The surface covered by this nanobody ran across several strands, their adjoining loops and a helix near the C terminus of its target, a YlxR domain-containing protein from Actinomycetota.

Target sequence: MNRAASSATSQAKSRRTCAGCGRKAPQGELIRFVAHEGALSPARKLPGRGVYTCRRLACFERAAARSAFSRVLRQTVRVDPALRRLYTDANG

Starting nanobody: QLQLVESGGGLVQAGGSMRLSCAASGSISNYLMGWHRQAPGKQRELVAAIFAGVIIYDDSVKGRFTISRDNTKNTVYLQMNSLKVEDTAVYYCAREDYAVPDSDYWGQGTQVTVSS

Co-folded model of the target and the binder:
Amino acid sequence: MNRAASSATSQAKSRRTCAGCGRKAPQGELIRFVAHEGALSPARKLPGRGVYTCRRLACFERAAARSAFSRVLRQTVRVDPALRRLYTDANG
Amino acid sequence: QLQLVESGGGLVQAGGSMRLSCAASGSISNYLMGWHRQAPGKQRELVAAIFAGVIIYDDSVKGRFTISRDNTKNTVYLQMNSLKVEDTAVYYCAREDYAVPDSDYWGQGTQVTVSS
Repeated sequence: MNRAASSATSQAKSRRTCAGCGRKAPQGELIRFVAHEGALSPARKLPGRGVYTCRRLACFERAAARSAFSRVLRQTVRVDPALRRLYTDANG
Repeated sequence: QLQLVESGGGLVQAGGSMRLSCAASGSISNYLMGWHRQAPGKQRELVAAIFAGVIIYDDSVKGRFTISRDNTKNTVYLQMNSLKVEDTAVYYCAREDYAVPDSDYWGQGTQVTVSS
């Protein structure tokens, strides 16, 4: 059951809450992480429960400080500080 | 334009080992780098990915494949041990940019063929 218009509309309007600042935004505007082998892992394509942040570093740091990643993922995850580097280069 | 060039593929007997390399024409240090593969008639699938100290493996290769990177050489590696016929595929290197949507880069691929 894959209705192209419904699926595309669902993804375009599929909103998630940033675990750092609480803003709701379309999924494509956010960075998705999953739990993978006990670690917070960037994962556009891995299945499972996701946790999301805005693309801003401040949102990542706020989520980490509040233990939001483990809480939203419903399991303890290691948060490698180097993940901040996903946020610091606009790659422009 | 960033270019990714895979090398190291070829023919190998089952149980053997092979190392793939992916040379990038620009920086890879702030990107999720990954190896994907596509077997005939199948969809392209993730094999392994690396960002800093975070490493992801597909369950089918875990314990047999090792991804690594050398940021000073802008190169990503895939060490493949205990190869199986099922590992036969074209292997693609990818650089994924989480800061800019739809800006992933892909290499042209390198064939890995595992014979029994």

All structures, and every judgment of whether a mutation helped or hurt binding, were computed rather than measured. Each trial mutated the binder and was compared with the running best. Numbering is sequential along each chain, not by an antibody scheme.

## Trial 1: F51D

Binder F51, in CDR2, rested against target helix residues L83, R85 and L86. For the F51D variant, predicted affinity declined sharply. No reliable pose emerged, probably because a small, charged side chain suited the leucine surface poorly.

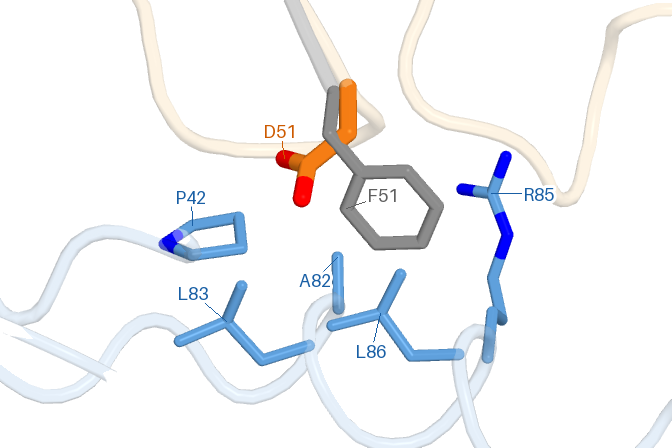
F51D laid onto the earlier pose, with the old side chain gray, the new one orange and target residues, including L83, R85 and L86, blue. Dashes in these pictures mark polar contacts in a single prediction; only those that persist from model to model count as bonds in the text.

## Trial 2: D104W

In CDR3, D104 formed a salt bridge with target R44. Predicted affinity after D104W was reduced. The variant could not be placed with confidence, but losing the charge pair and adding bulk were both plausible costs.

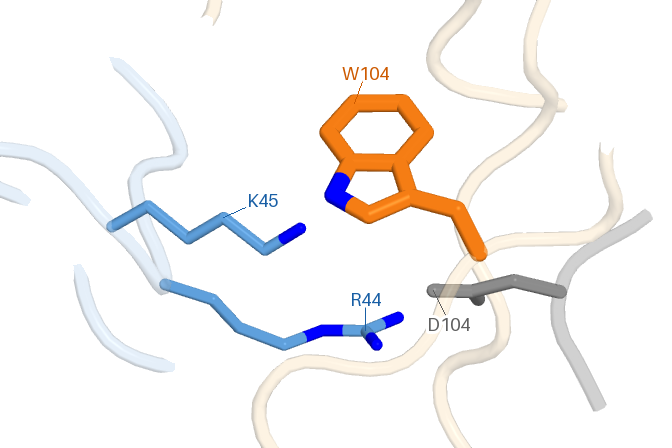
D104W laid onto the earlier pose, beside target R44 and K45.

## Trial 3: Y98F

CDR3 residue Y98 lay against target I31, P42 and R44. It hydrogen-bonded to the backbone of R44 and, through its own backbone, to target R55. With Y98F, the target was predicted to be held more tightly, and the mutation was carried forward.

F98 gave up the bond to R44, kept the other contacts and added target A43 and L86. Without its hydroxyl, the ring probably settled better into a largely nonpolar pocket.

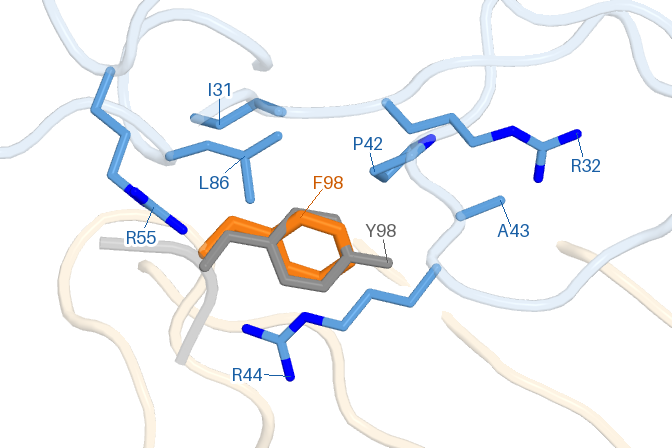
Y98F among target I31, P42, A43, R44, R55 and L86.

## Trial 4: Y57S

Y57, in CDR2, only grazed target H36. For the Y57S variant, modelled affinity declined. S57 gained a backbone hydrogen bond to H36, so the contacts did not explain the loss. The tyrosine may have supported the binder's own structure.

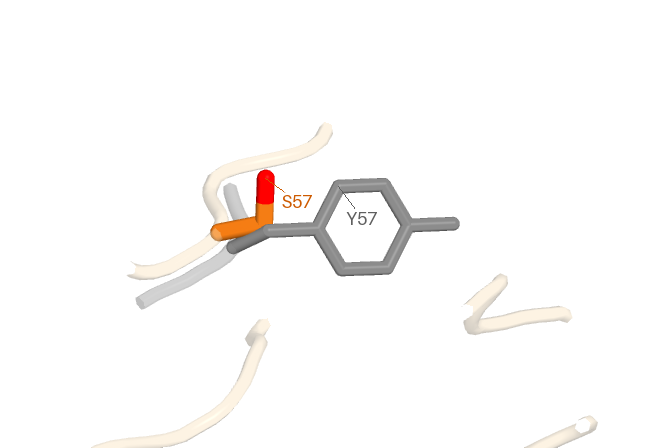
Y57S, with no target residue near enough to be drawn.

## Trial 5: F51W

F51W enlarged the binder ring that met target L83, R85 and L86. Computed affinity after this mutation was greatly reduced. No dependable pose was found, suggesting that the site could not accommodate the larger aromatic group.

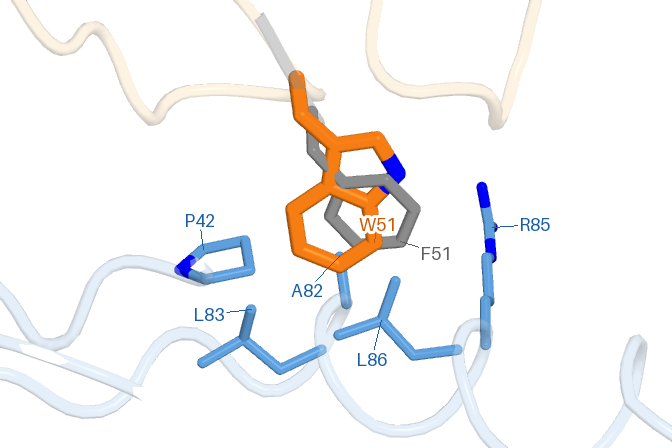
F51W near target P42, A82, L83, R85 and L86.

## Trial 6: N30D

N30, in CDR1, hydrogen-bonded to target R85. With N30D, the target was expected to be held more weakly. D30 did form a salt bridge with R85, but that pairing may not have repaid the cost of stripping water from a carboxylate.

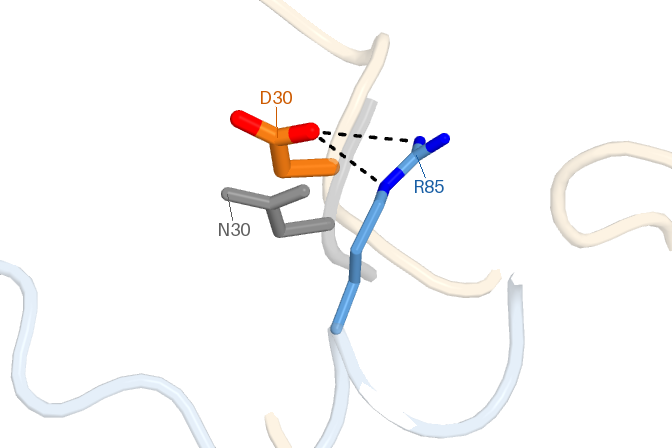
N30D beside target R85.

## Trial 7: F51G

F51G removed the binder side chain lying on target L83, R85 and L86. For this variant, predicted affinity fell steeply. Its placement was uncertain. Glycine presumably left the hydrophobic patch uncovered and may also have loosened CDR2.

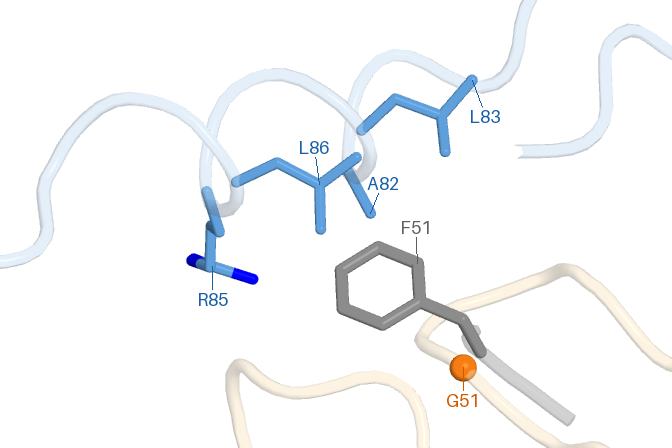
F51G near target A82, L83, R85 and L86.

## Trial 8: A99P

In the running best, CDR3 residue A99 lightly brushed target R55 and L86. Modelled affinity after A99P was reduced. Proline pressed against target I31 and R55, but binder F98 lost its backbone bond to R55, and binder P101 lost its packing there. The rigid ring probably reshaped the loop at its neighbors' expense.

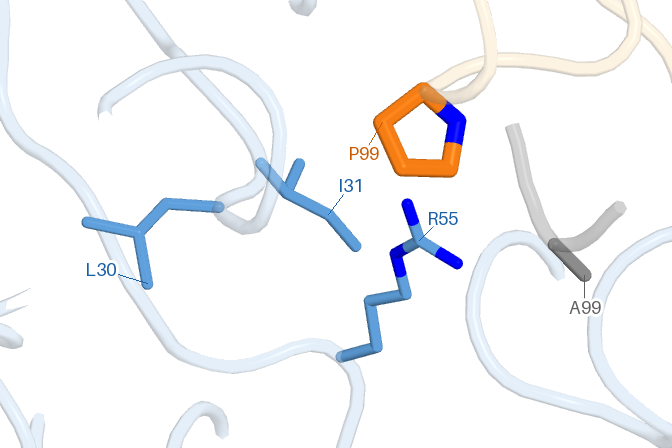
A99P near target L30, I31 and R55, with the old binder laid onto the new pose.

## Trial 9: I56V

I56, in CDR2, nestled among target H36, S41 and L46. With I56V, the predicted hold on the target was weaker. Valine still met H36 and L46 but no longer S41, so being one carbon smaller likely left a gap.

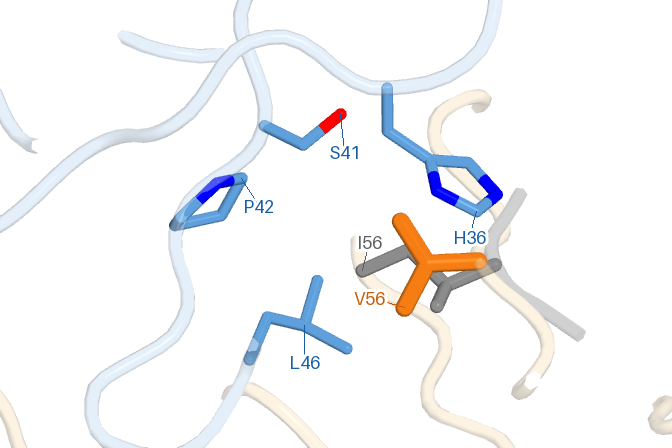
I56V among target H36, S41, P42 and L46.

## Trial 10: I56F

I56F put an aromatic ring where the binder's isoleucine touched target H36, S41 and L46. For this variant, computed affinity dropped sharply. No trustworthy pose resulted. Together with the valine result, this suggested a site closely matched to isoleucine's size.

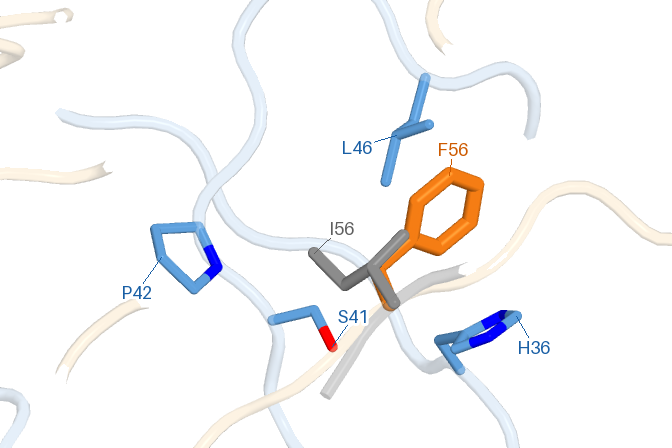
I56F near target H36, S41, P42 and L46.

## Trial 11: D97N

D97, in CDR3, made a backbone hydrogen bond to target R44. Predicted affinity after D97N was improved, and the mutation joined Y98F in the running best.

N97 kept that bond, while binder A99 gained contact with target Y87. Removing a charge from this acidic loop may have eased internal repulsion and let it sit better.

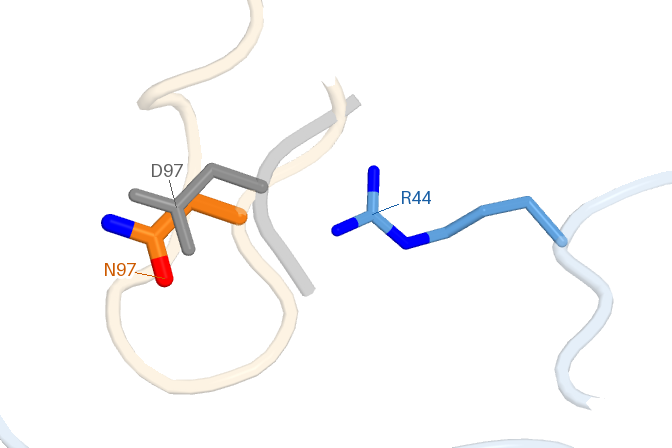
D97N beside target R44.

## Trial 12: N30S

N30S shortened the CDR1 side chain that hydrogen-bonded to target R85. With it, the target was predicted to be held far more weakly. Serine scarcely reached R85, which probably mattered more than a new contact between binder L32 and target P42.

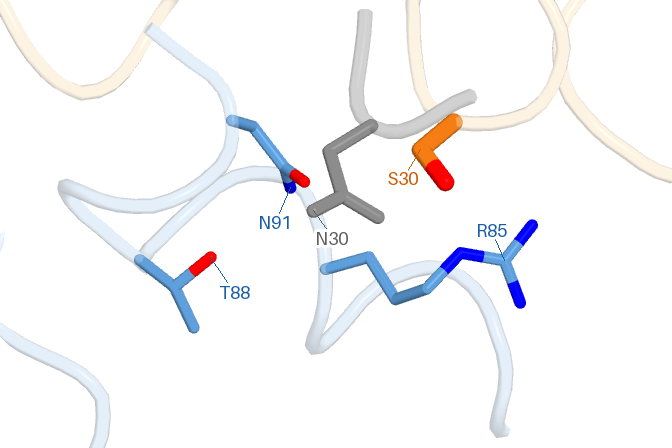
N30S near target R85, T88 and N91.

## Trial 13: N97T

The newly adopted N97 bonded to target R44 through its backbone. For the N97T variant, modelled affinity declined greatly. No pose could be assigned confidently. Threonine branches close to the main chain and may have disfavored a loop shape that both aspartate and asparagine allowed.

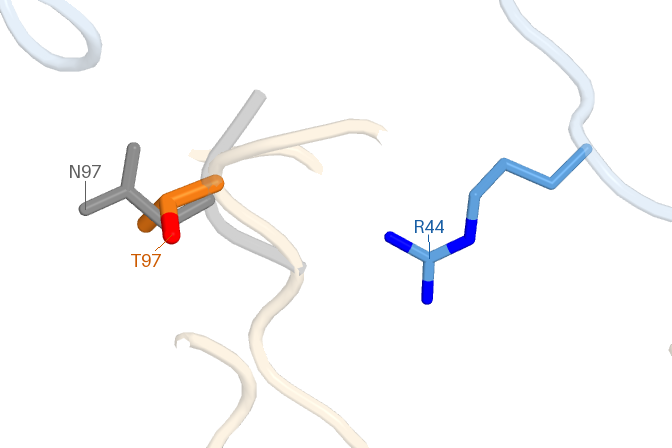
N97T beside target R44.

## Trial 14: S29I

S29, in CDR1, made a backbone hydrogen bond to target R85. Computed affinity after S29I was improved, and it was kept alongside D97N/Y98F.

I29 retained the bond and also lay against R85. Binder N30 traded its hydrogen bond to R85 for packing against target R85 and T88, and binder Y31 gained a hydrogen bond to target D89. Arginine has a nonpolar stem, and covering it may have helped, along with these adjustments.

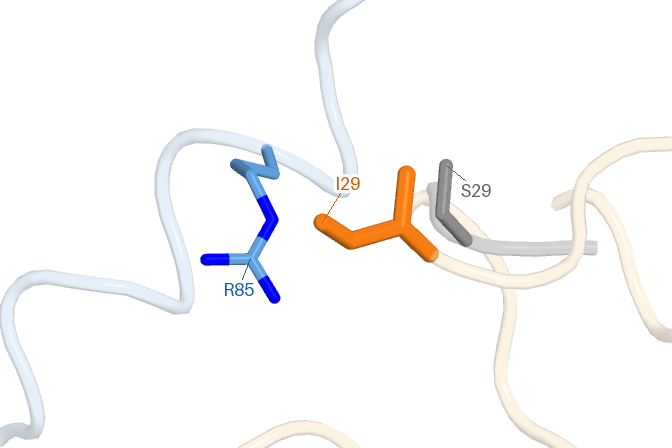
S29I beside target R85.

## Trial 15: N30D beside I29

N30D was tried again, now that binder N30 rested against target R85 and T88. The target was expected to be held much more weakly. D30 formed the salt bridge with R85 and still touched T88, but binder I29 lost its packing against R85, and binder A99 lost target D89 and A90. The charge pair may have drawn the interface out of a better arrangement.

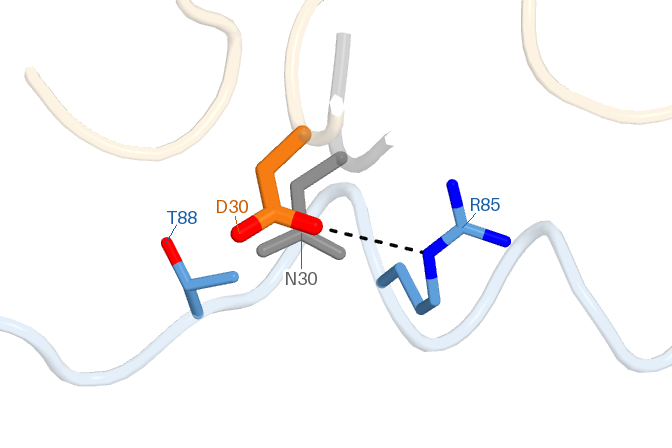
N30D near target R85 and T88.

## Trial 16: F98W

Binder F98 touched target I31, P42, A43, R44 and L86, with a backbone bond to target R55. For the F98W variant, predicted affinity fell sharply.

Tryptophan kept those contacts, but CDR1 changed. Binder I29 lost its packing with target R85, N30 its contact with target T88, and Y31 its bond to target D89. Instead, binder N30 and Y31 hydrogen-bonded to target R85 and N91, respectively, and binder L32 met target P42. The larger ring may have shifted the whole binder unfavorably.

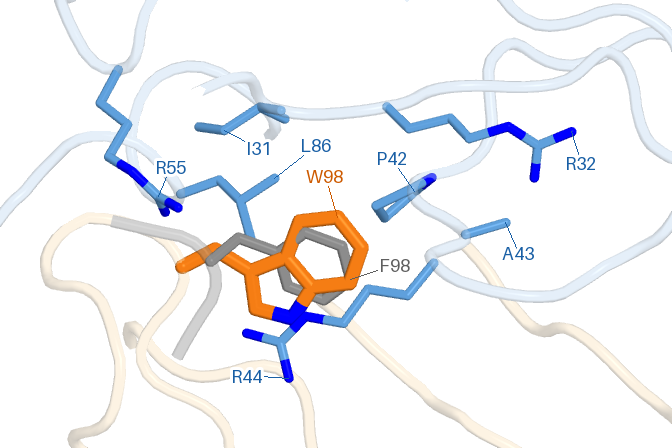
F98W among target I31, P42, A43, R44, R55 and L86.

## What the predictions favored

The best design overall was S29I/D97N/Y98F, which had a confidently modelled interface and was predicted to bind far better than the start.

Final sequence: QLQLVESGGGLVQAGGSMRLSCAASGSIINYLMGWHRQAPGKQRELVAAIFAGVIIYDDSVKGRFTISRDNTKNTVYLQMNSLKVEDTAVYYCARENFAVPDSDYWGQGTQVTVSS

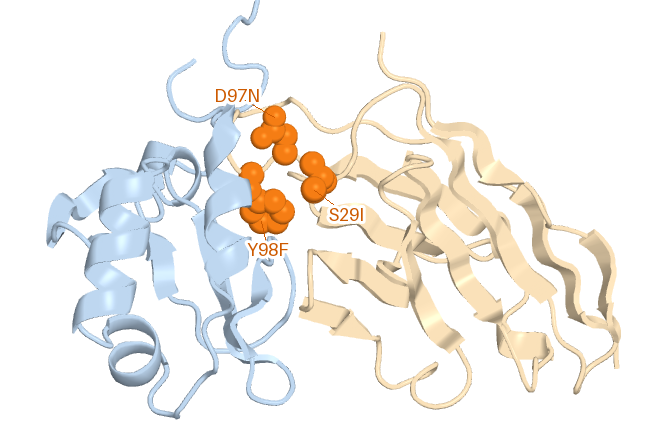
The whole final complex, with the target pale blue, the binder pale orange and the S29I/D97N/Y98F side chains as orange spheres.

The predictions favored closely fitted hydrophobic side chains at three binder positions: phenylalanine at 51 against the target helix, isoleucine at 56 among target H36, S41 and L46, and phenylalanine at 98 between target I31, P42 and L86. Around target R85, they favored nonpolar I29 and neutral N30 on the binder. Near target R44, they preferred asparagine at binder position 97 and retention of D104, which joined binder E96 in forming salt bridges with that arginine. Binder Y57 was preferred to serine despite its minimal contact.

On the binder, the predictions argued against larger rings at 51 and 98, aspartate or glycine at 51, valine or phenylalanine at 56, aspartate or serine at 30, and tryptophan at 104. They also disfavored threonine at 97 and proline at 99, both liable to constrain CDR3. Overall, they favored preserving the fit of all three loops over adding an isolated salt bridge or hydrogen bond.